A nanobody against a phage head-tail adaptor

How can a binder cover an oily patch and also satisfy the charges beside it? That is the problem posed by this site on a phage head-tail adaptor from bacteria. Nonpolar side chains from helix and strand lie close to aspartates, a lysine and an arginine. The nonpolar groups gain from being shielded from water, while a charge that loses its water generally needs a partner in return.

The target sequence: MQHAFERAVSCLFARLGVHGTYRLADGREIATRFISKQADVVEAFGESRLALATHRFDVLASTVPTPRDGERFTVNGQTYQVVGEPLADRDRLIWTLTGAPV

The starting binder, a nanobody of 123 residues: QVQLQESGGGLVQAGGSLRLSCAASERLSDDYSVGWFRQAPGREREFLAQILLRYNLPYYAESVKDRTTISRDNAKNTVYLEMNNLNADDTGIYFCAAANRTGKLTEEKVDYWGQGTQVTVSS

Here is the predicted structure of the unmutated complex.
């Protein structure tokens, strides 16, 4: 039961994910798939700040088990730097990364 | 905090279909899974289906997957369960469930339950 669900999630990434690479702090690169989701960055203009696009990417924890702030990844020819601590879901299946273009 | 309200239950003829709705009192973030369980009289509550909102990814219990569809209307904060070819064994209370997690829902992992809606299948 649980394994079948985990396979469904893995198949989703295989079908819908975009090929990329994740570079670990030790320099190793992991080929994996990312699912991008543009966050709704609709902020009220009240402190003289501009609304900025936020680039969020999901990656399987089975392929990138310990992503960290400051690490880099490349998707569709664009390199991003992880900003802030990556977020794991409560079931530790998926990491959500916030990326800033570099 | 989150309240779930089921609707669409009632009396249904054998061979017919049901369409249940689960409305959430507020918009659920993409981090949620929403699903359906049911409980026949004298039996344990059983998982039927869930949808992981982040990817719009449905997952079904094997026993019902051939005749069941889960879907959502993001604009209305509503998740639907459709089930066809009903029989007497489908009689029971149907519960909407939500959890702030991406894994398979189990009764122990649910954060919010609806009050349930009765479905009765007559032959």
């Amino acid at each position: 039961m649980q394994h079948a669900f985990e396979r469904a999630v893995s198949c989703l990434f295989a079908r819908l994910g975009v090929h990329g690479t994740y570079r670990l702090a030790d320099g190793r690169e992991i080929a994996t798939r990312f699912i991008s989701k543009q966050a709704d960055v609709v902020e009220a203009f009240g402190e003289s700040r501009l609304a900025l696009a936020t680039h969020r990417f999901d990656v399987l924890a089975s392929t990138v088990p310990t992503p960290r702030d400051g690490e880099r990844f490349t998707v569709n020819g664009q390199t991003y730097q992880v900003v802030g601590e990556p977020l794991a879901d409560r079931d530790r299946l998926i990491w959500t990364l916030t990326g800033a273009p570099v | 905090q989150v309240q779930l309200q089921e609707s669409g239950g009632g009396l249904v003829q054998a061979g017919g279909s049901l369409r249940l709705s689960c409305a959430a009192s507020e918009r659920l973030s993409d981090d949620y899974s929403v699903g359906w369980f049911r409980q026949a009289p004298g039996r344990e509550r059983e998982f039927l289906a869930q949808i992981l909102l982040r990817y719009n990814l449905p997952y079904y219990a094997e026993s019902v997957k051939d005749r069941t569809t889960i879907s959502r209307d993001n604009a209305k904060n509503t998740v639907y369960l459709e089930m066809n070819n009903l029989n007497a064994d489908d009689t029971g209370i149907y519960f909407c469930a939500a959890a702030n997690r991406t894994g398979k829902l189990t009764e122990e992992k649910v954060d919010y339950w609806g009050q349930g809606t009765q479905v009765t299948v007559s032959s």

Residues are numbered sequentially along each chain, without an antibody numbering scheme. Every structure and every effect on binding here is computed, and none is measured.

At the start, the binder's CDR2 loop lays Q50, Y55, L57 and Y59 against a largely nonpolar surface that includes the target's helical residues A4, F5, V9, L12 and F13, while binder R54 pairs with target D58. CDR3 faces the target's charged loop of D89, R90 and D91. A script chooses the swaps, and each trial is compared with the parent, meaning the best design up to that point. All swaps are in the binder.

What happens if D30E lengthens an acidic side chain in CDR1? Predicted affinity is about the same. The aspartate only grazes target K37, whereas the glutamate, one carbon longer, forms a salt bridge with it. Why would a new ion pair earn so little? Perhaps water already serves both charges nearly as well as they serve each other. The parent keeps D30.

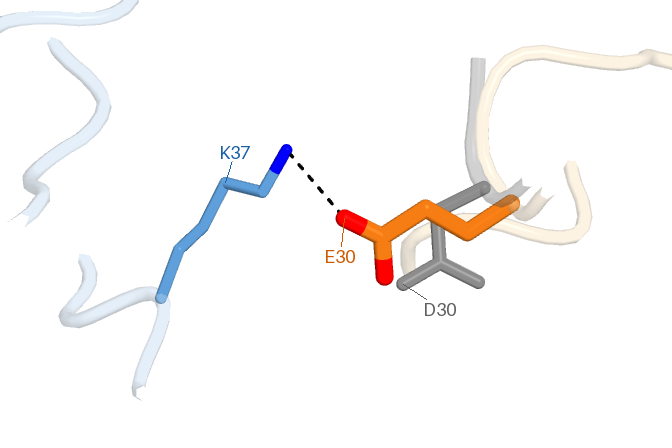
D30E beside target K37, with the old side chain gray, the new one orange and target residues blue, as in all the close-ups. Each close-up shows one of several predicted models, with close polar atoms joined by dashes; only those that persist from model to model count as bonds in the text.

What does T102I do in CDR3? The design is more likely to bind, by the model. Threonine lies against target D89 and I94 and hydrogen-bonds to D89. Isoleucine keeps both neighbors but gives up the hydrogen bond, and binder K104 loses touch with target M1. A reasonable inference is that more hydrocarbon beside I94 is worth more than that bond. This design becomes the parent.

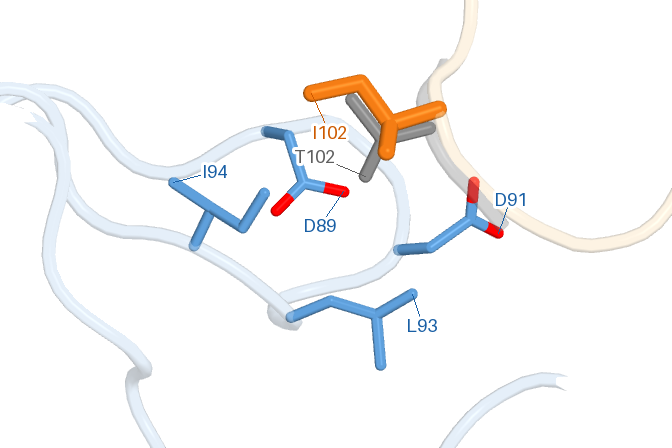
T102I with target D89, D91, L93 and I94.

How does K104T fare, a little further along CDR3? It is predicted to be harmful. The lysine rests against target F5, while the threonine touches M1 instead, and binder I102 picks up target L93. Lysine has a long hydrocarbon stem beneath its charge, and the short, branched threonine probably cannot cover the phenyl ring in the same way. K104 stays.

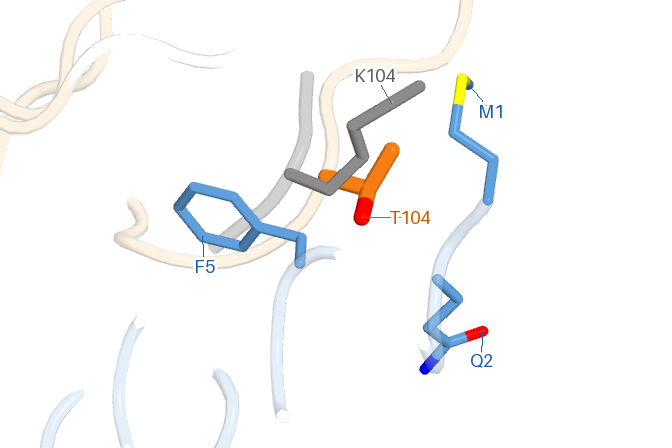
K104T with target M1, Q2 and F5.

What about Y59L, which trades an aromatic ring in CDR2 for an aliphatic branch? Predicted affinity is lower. In the parent, tyrosine spans target A4, F5 and A8, but leucine reaches only F5. Binder I102 again gains L93, without making up the difference. Alanines leave a shallow surface on a helix, which a broad ring seems better shaped to cover. The parent retains Y59.

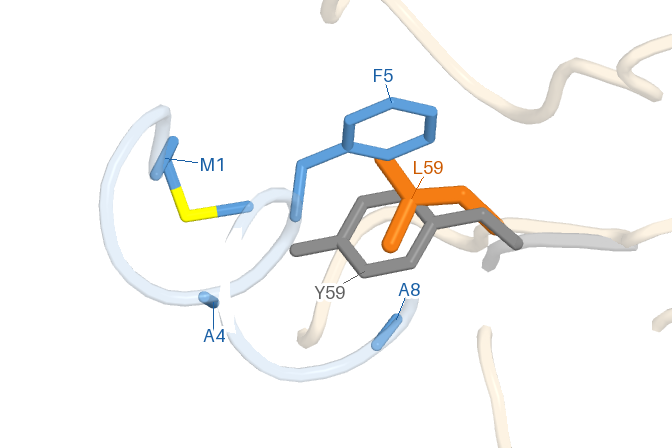
Y59L with target M1, A4, F5 and A8.

And L57M, facing the same helix? The variant is superior by the score. Leucine contacts target V9 and L12, and methionine holds these while extending to F5 and A8. Binder L52 also comes to rest against F5. Methionine is unbranched and flexible, which probably lets it lie along the helix and fill out the nonpolar contact. M57 is carried forward in the new parent.

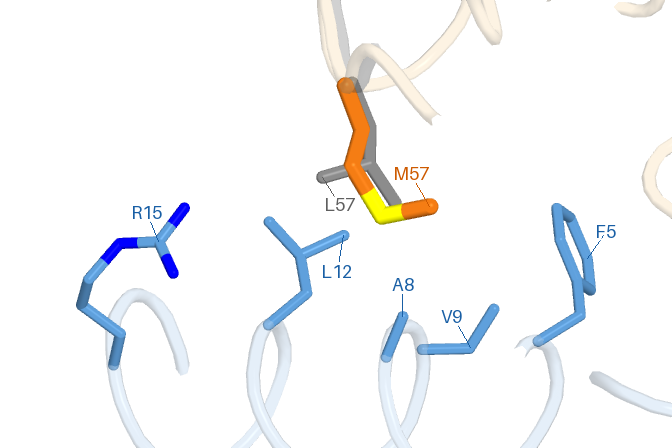
L57M with target F5, A8, V9, L12 and R15.

What follows from Y55I, also in CDR2? The design is far less likely to bind, by the model. Tyrosine sits among target L12, F13, I35 and I94 and hydrogen-bonds to D58, so it links the helix to the strands. With isoleucine, the binder cannot be placed reliably on the target, leaving no new contacts to interpret. Presumably a short nonpolar branch can neither fill the space nor answer the aspartate. Y55 remains.

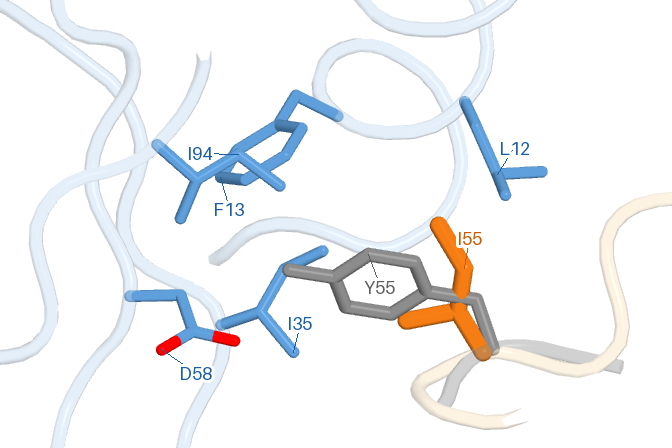
Y55I with target L12, F13, I35, D58 and I94.

What if N100D and I102L arrive together in CDR3? Predicted affinity is higher. N100 has a hydrogen bond to target R90 involving the backbone, while D100 makes only glancing contact with that arginine. Leucine at 102 touches target D89 and I94, just as isoleucine does. These contacts do not explain the gain. A negative charge near R90 might help, as might leucine's different branching, but neither swap is tested alone. Both pass into the new parent.

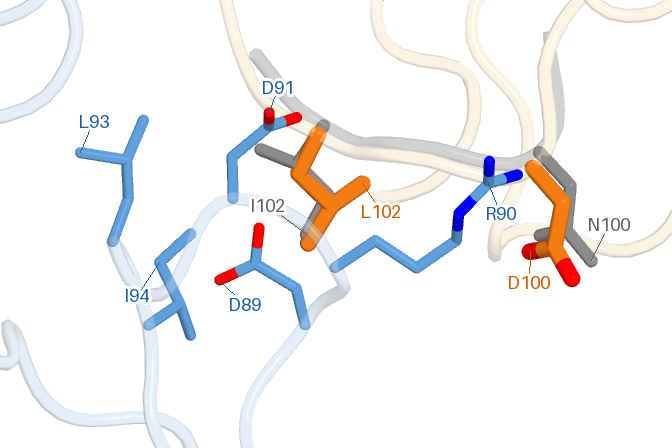
N100D and I102L with target D89, R90, D91, L93 and I94.

How does the binder take D30A in CDR1 combined with Y55F in CDR2? The pair is predicted to be harmful. In the current parent D30 does form a salt bridge with target K37, and alanine makes no lasting contact in its place. Phenylalanine preserves the contacts with target L12, F13, I35 and I94, but has no hydroxyl to offer D58. Binder R54 adds close contact with D58, and binder M57 slips off F5. Either lost polar interaction could account for the decline, though the ring evidently suffices to keep the binder seated in the model. Neither swap is kept.

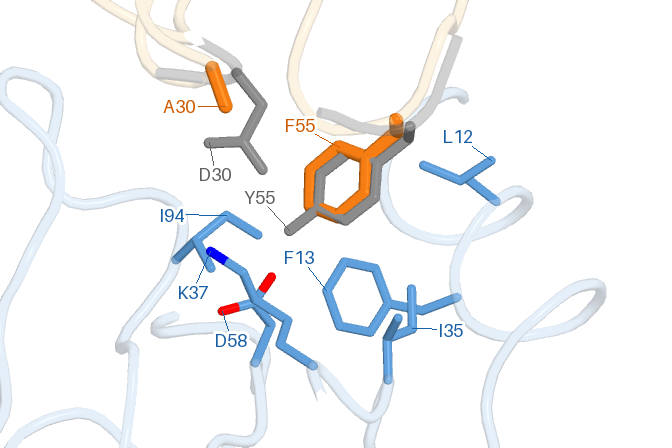
D30A and Y55F with target L12, F13, I35, K37, D58 and I94.

What comes of K104M, an uncharged chain of similar length? It is predicted to be harmless, with no clear gain. Methionine maintains lysine's contact with target F5 and adds M1, while binder D100 forms a salt bridge with R90. Taken with the threonine result, this suggests that reaching F5 matters more at this position than carrying a positive charge. The parent keeps its lysine.

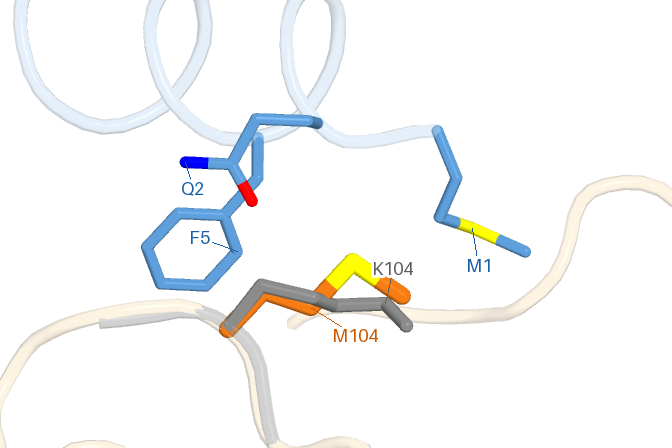
K104M with target M1, Q2 and F5.

What do L102Y and D111S do together in CDR3? The variant is far inferior by the score. Tyrosine retains leucine's contacts with target D89 and I94, hydrogen-bonds to T96, and makes a backbone-to-backbone hydrogen bond with R90. Serine at 111 hardly reaches R90, with which the aspartate had a salt bridge. Elsewhere, binder D100 pairs with R90, and binder R54 and R101 gain hydrogen bonds involving backbone at target K37 and A88, respectively.

With so many new bonds, where is the cost? Besides the lost D111 bridge, binder Q50 and M57 leave target F5, and binder Y55 leaves F13. The binder may have shifted toward the polar side of the site at the expense of the helix. The blame cannot be divided between the swaps, and both are dropped.

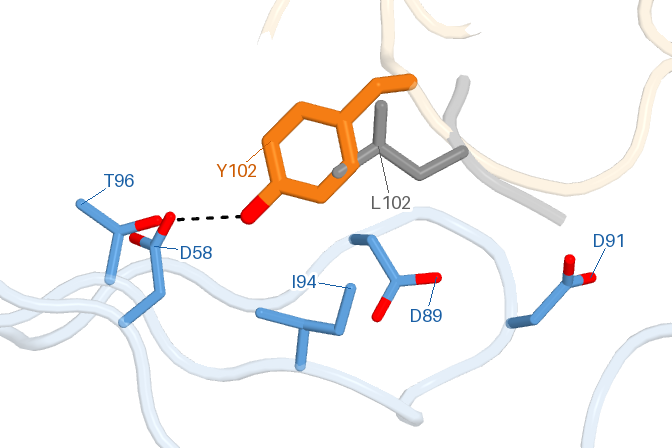
L102Y with target D58, D89, D91, I94 and T96.

How about Y59N, a small polar residue facing the helix? The design is less likely to bind, by the model. Of tyrosine's partners, target A4, F5 and A8, asparagine keeps only F5, and binder Q50 loses its own contact with that ring. Leucine and asparagine differ in polarity yet both surrender the alanines, which points to the ring's reach as the useful property. Y59 stays in place.

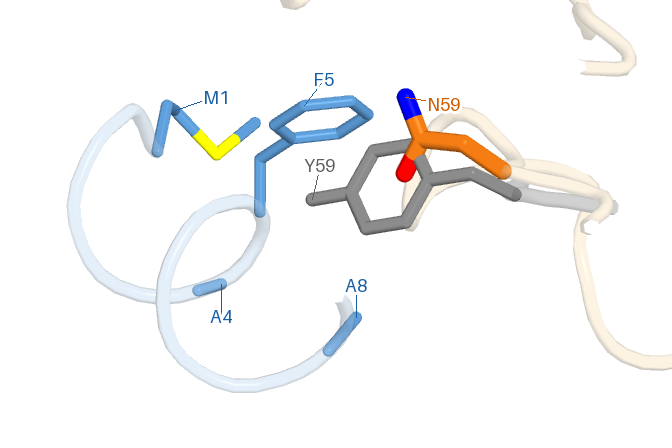
Y59N with target M1, A4, F5 and A8.

What does L102R bring, placing a positive charge near the target's aspartates? Predicted affinity is lower. Arginine gives up leucine's close fit against target D89 and I94 and forms no salt bridge. Instead it hydrogen-bonds to T96 and, backbone to backbone, to R90. Binder R101, K104 and K109 gain backbone hydrogen bonds with the same target loop. However, binder R54 loses its bond to T96, Q50 loses F5, and Y55 loses F13. As in the trial containing tyrosine at 102, a polar group reaches T96 while the helix contacts thin out, apparently a poor exchange. L102 is retained.

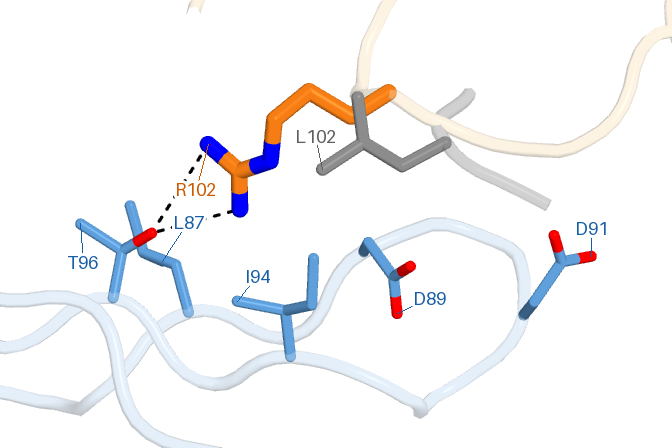
L102R with target L87, D89, D91, I94 and T96.

And L102W, with the largest side chain of all? The variant is about level with the parent by the score. Tryptophan lies against target D89 and I94 as leucine does. Binder R54 gains a backbone hydrogen bond with K37 and binder D100 a salt bridge with R90, while binder L52 loses F5. Bulk alone therefore seems an unlikely reason for the earlier declines involving this position. Tryptophan covers I94 without bonding to T96, and binder Y55 stays on F13. With no clear advantage, the parent is unchanged.

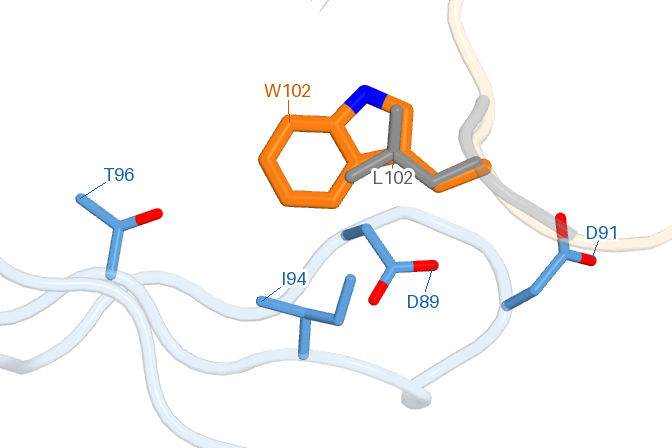
L102W with target D89, D91, I94 and T96.

What happens when G103M adds a side chain next door? The swap is predicted to be harmful. Glycine makes a backbone hydrogen bond with target D91. Methionine touches target Q2 and D91 but lacks that bond, and two other contacts go with it: binder L102 leaves I94, and binder K109 loses its salt bridge to D91. Having no side chain probably lets glycine bring CDR3 close to the target loop. G103 is kept.

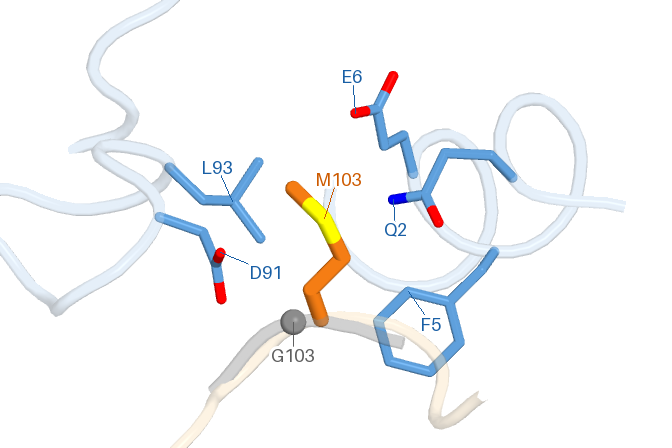
G103M with target Q2, F5, E6, D91 and L93.

What is the effect of R54N and Y55V, side by side in CDR2? Predicted affinity is far lower. In the parent, arginine forms a salt bridge with target D58 and a hydrogen bond with T96, while tyrosine also bonds to D58 and fills the nonpolar space beside it. The variant yields no trustworthy arrangement of the complex. Since Y55I alone has a similar effect, valine could be enough to explain this, and the cost of R54N remains unknown. The parent keeps both residues.

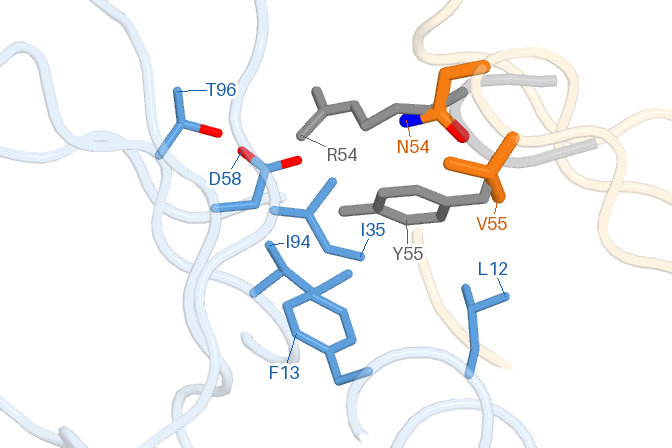
R54N and Y55V, with the variant laid onto the parent's pose beside target L12, F13, I35, D58, I94 and T96.

How does Y55L fare, branching one carbon further out than isoleucine? By the model, it is far less likely to bind. Leucine touches only target L12, losing tyrosine's contacts with F13, I35 and I94 and its hydrogen bond to D58. Phenylalanine retains those nonpolar neighbors, so the ring's length and flat shape appear to matter beyond simple hydrophobicity. The swap is discarded.

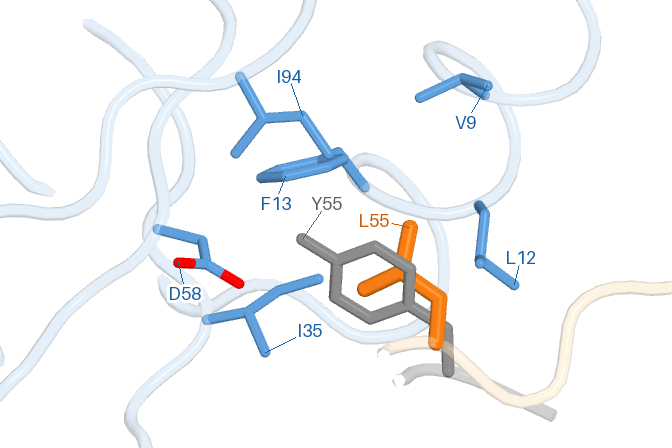
Y55L with target V9, L12, F13, I35, D58 and I94.

What of Y55S, which offers a hydroxyl without the ring? It is predicted to be very harmful. Where tyrosine joins the nonpolar cluster to target D58, serine leaves the model without a dependable placement for the binder. A hydroxyl so near the backbone presumably cannot reach D58, and serine offers almost nothing to L12, F13, I35 or I94. The parent keeps Y55.

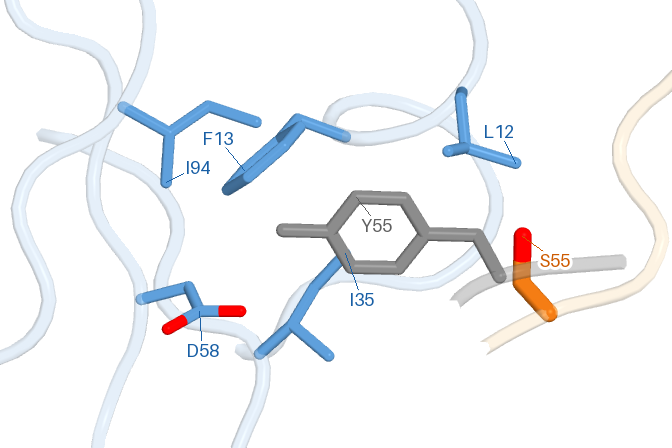
Y55S, with the variant laid onto the parent's pose beside target L12, F13, I35, D58 and I94.

Which design stands best overall? It is the parent carrying L57M, N100D and T102L, the last reached by way of isoleucine. It is far more likely to bind than the starting design, by the model, and its interface is predicted with confidence.

The final sequence: QVQLQESGGGLVQAGGSLRLSCAASERLSDDYSVGWFRQAPGREREFLAQILLRYNMPYYAESVKDRTTISRDNAKNTVYLEMNNLNADDTGIYFCAAADRLGKLTEEKVDYWGQGTQVTVSS

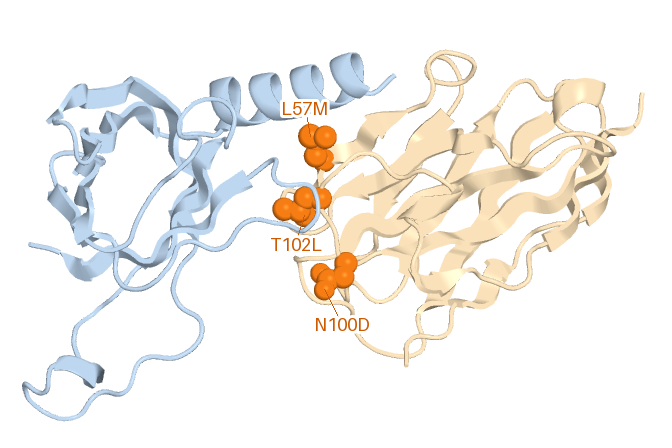
The whole final complex, with the target pale blue, the binder pale orange and the side chains that differ from the start shown as orange spheres.

So what does this target want from a binder? Above all, the predictions favor tyrosine at binder position 55, with its ring among target L12, F13, I35 and I94 and its hydroxyl on D58. Along the helix they favor a flexible methionine at 57, a broad ring at 59 to span A4, F5 and A8, and a long chain at 104, lysine or methionine, to reach F5. Binder Q50 and L52 complete the cover of that phenylalanine.

Beside the target's charged loop, the predictions favor a largely nonpolar residue at 102 against I94, with leucine and tryptophan about equal, followed by glycine at 103. The best design also pairs binder D30 with target K37, R54 with D58, R101 and K109 with D91, and D111 with R90, and carries D100 near R90, although the individual worth of these charges is not established.

The predictions argue against aliphatic or small residues at 55, shorter side chains at 59 and 104, arginine at 102 and a bulky side chain at 103. They give little reason to add a salt bridge or hydrogen bond for its own sake, especially when it comes with a loss of nonpolar contact on the target's helix.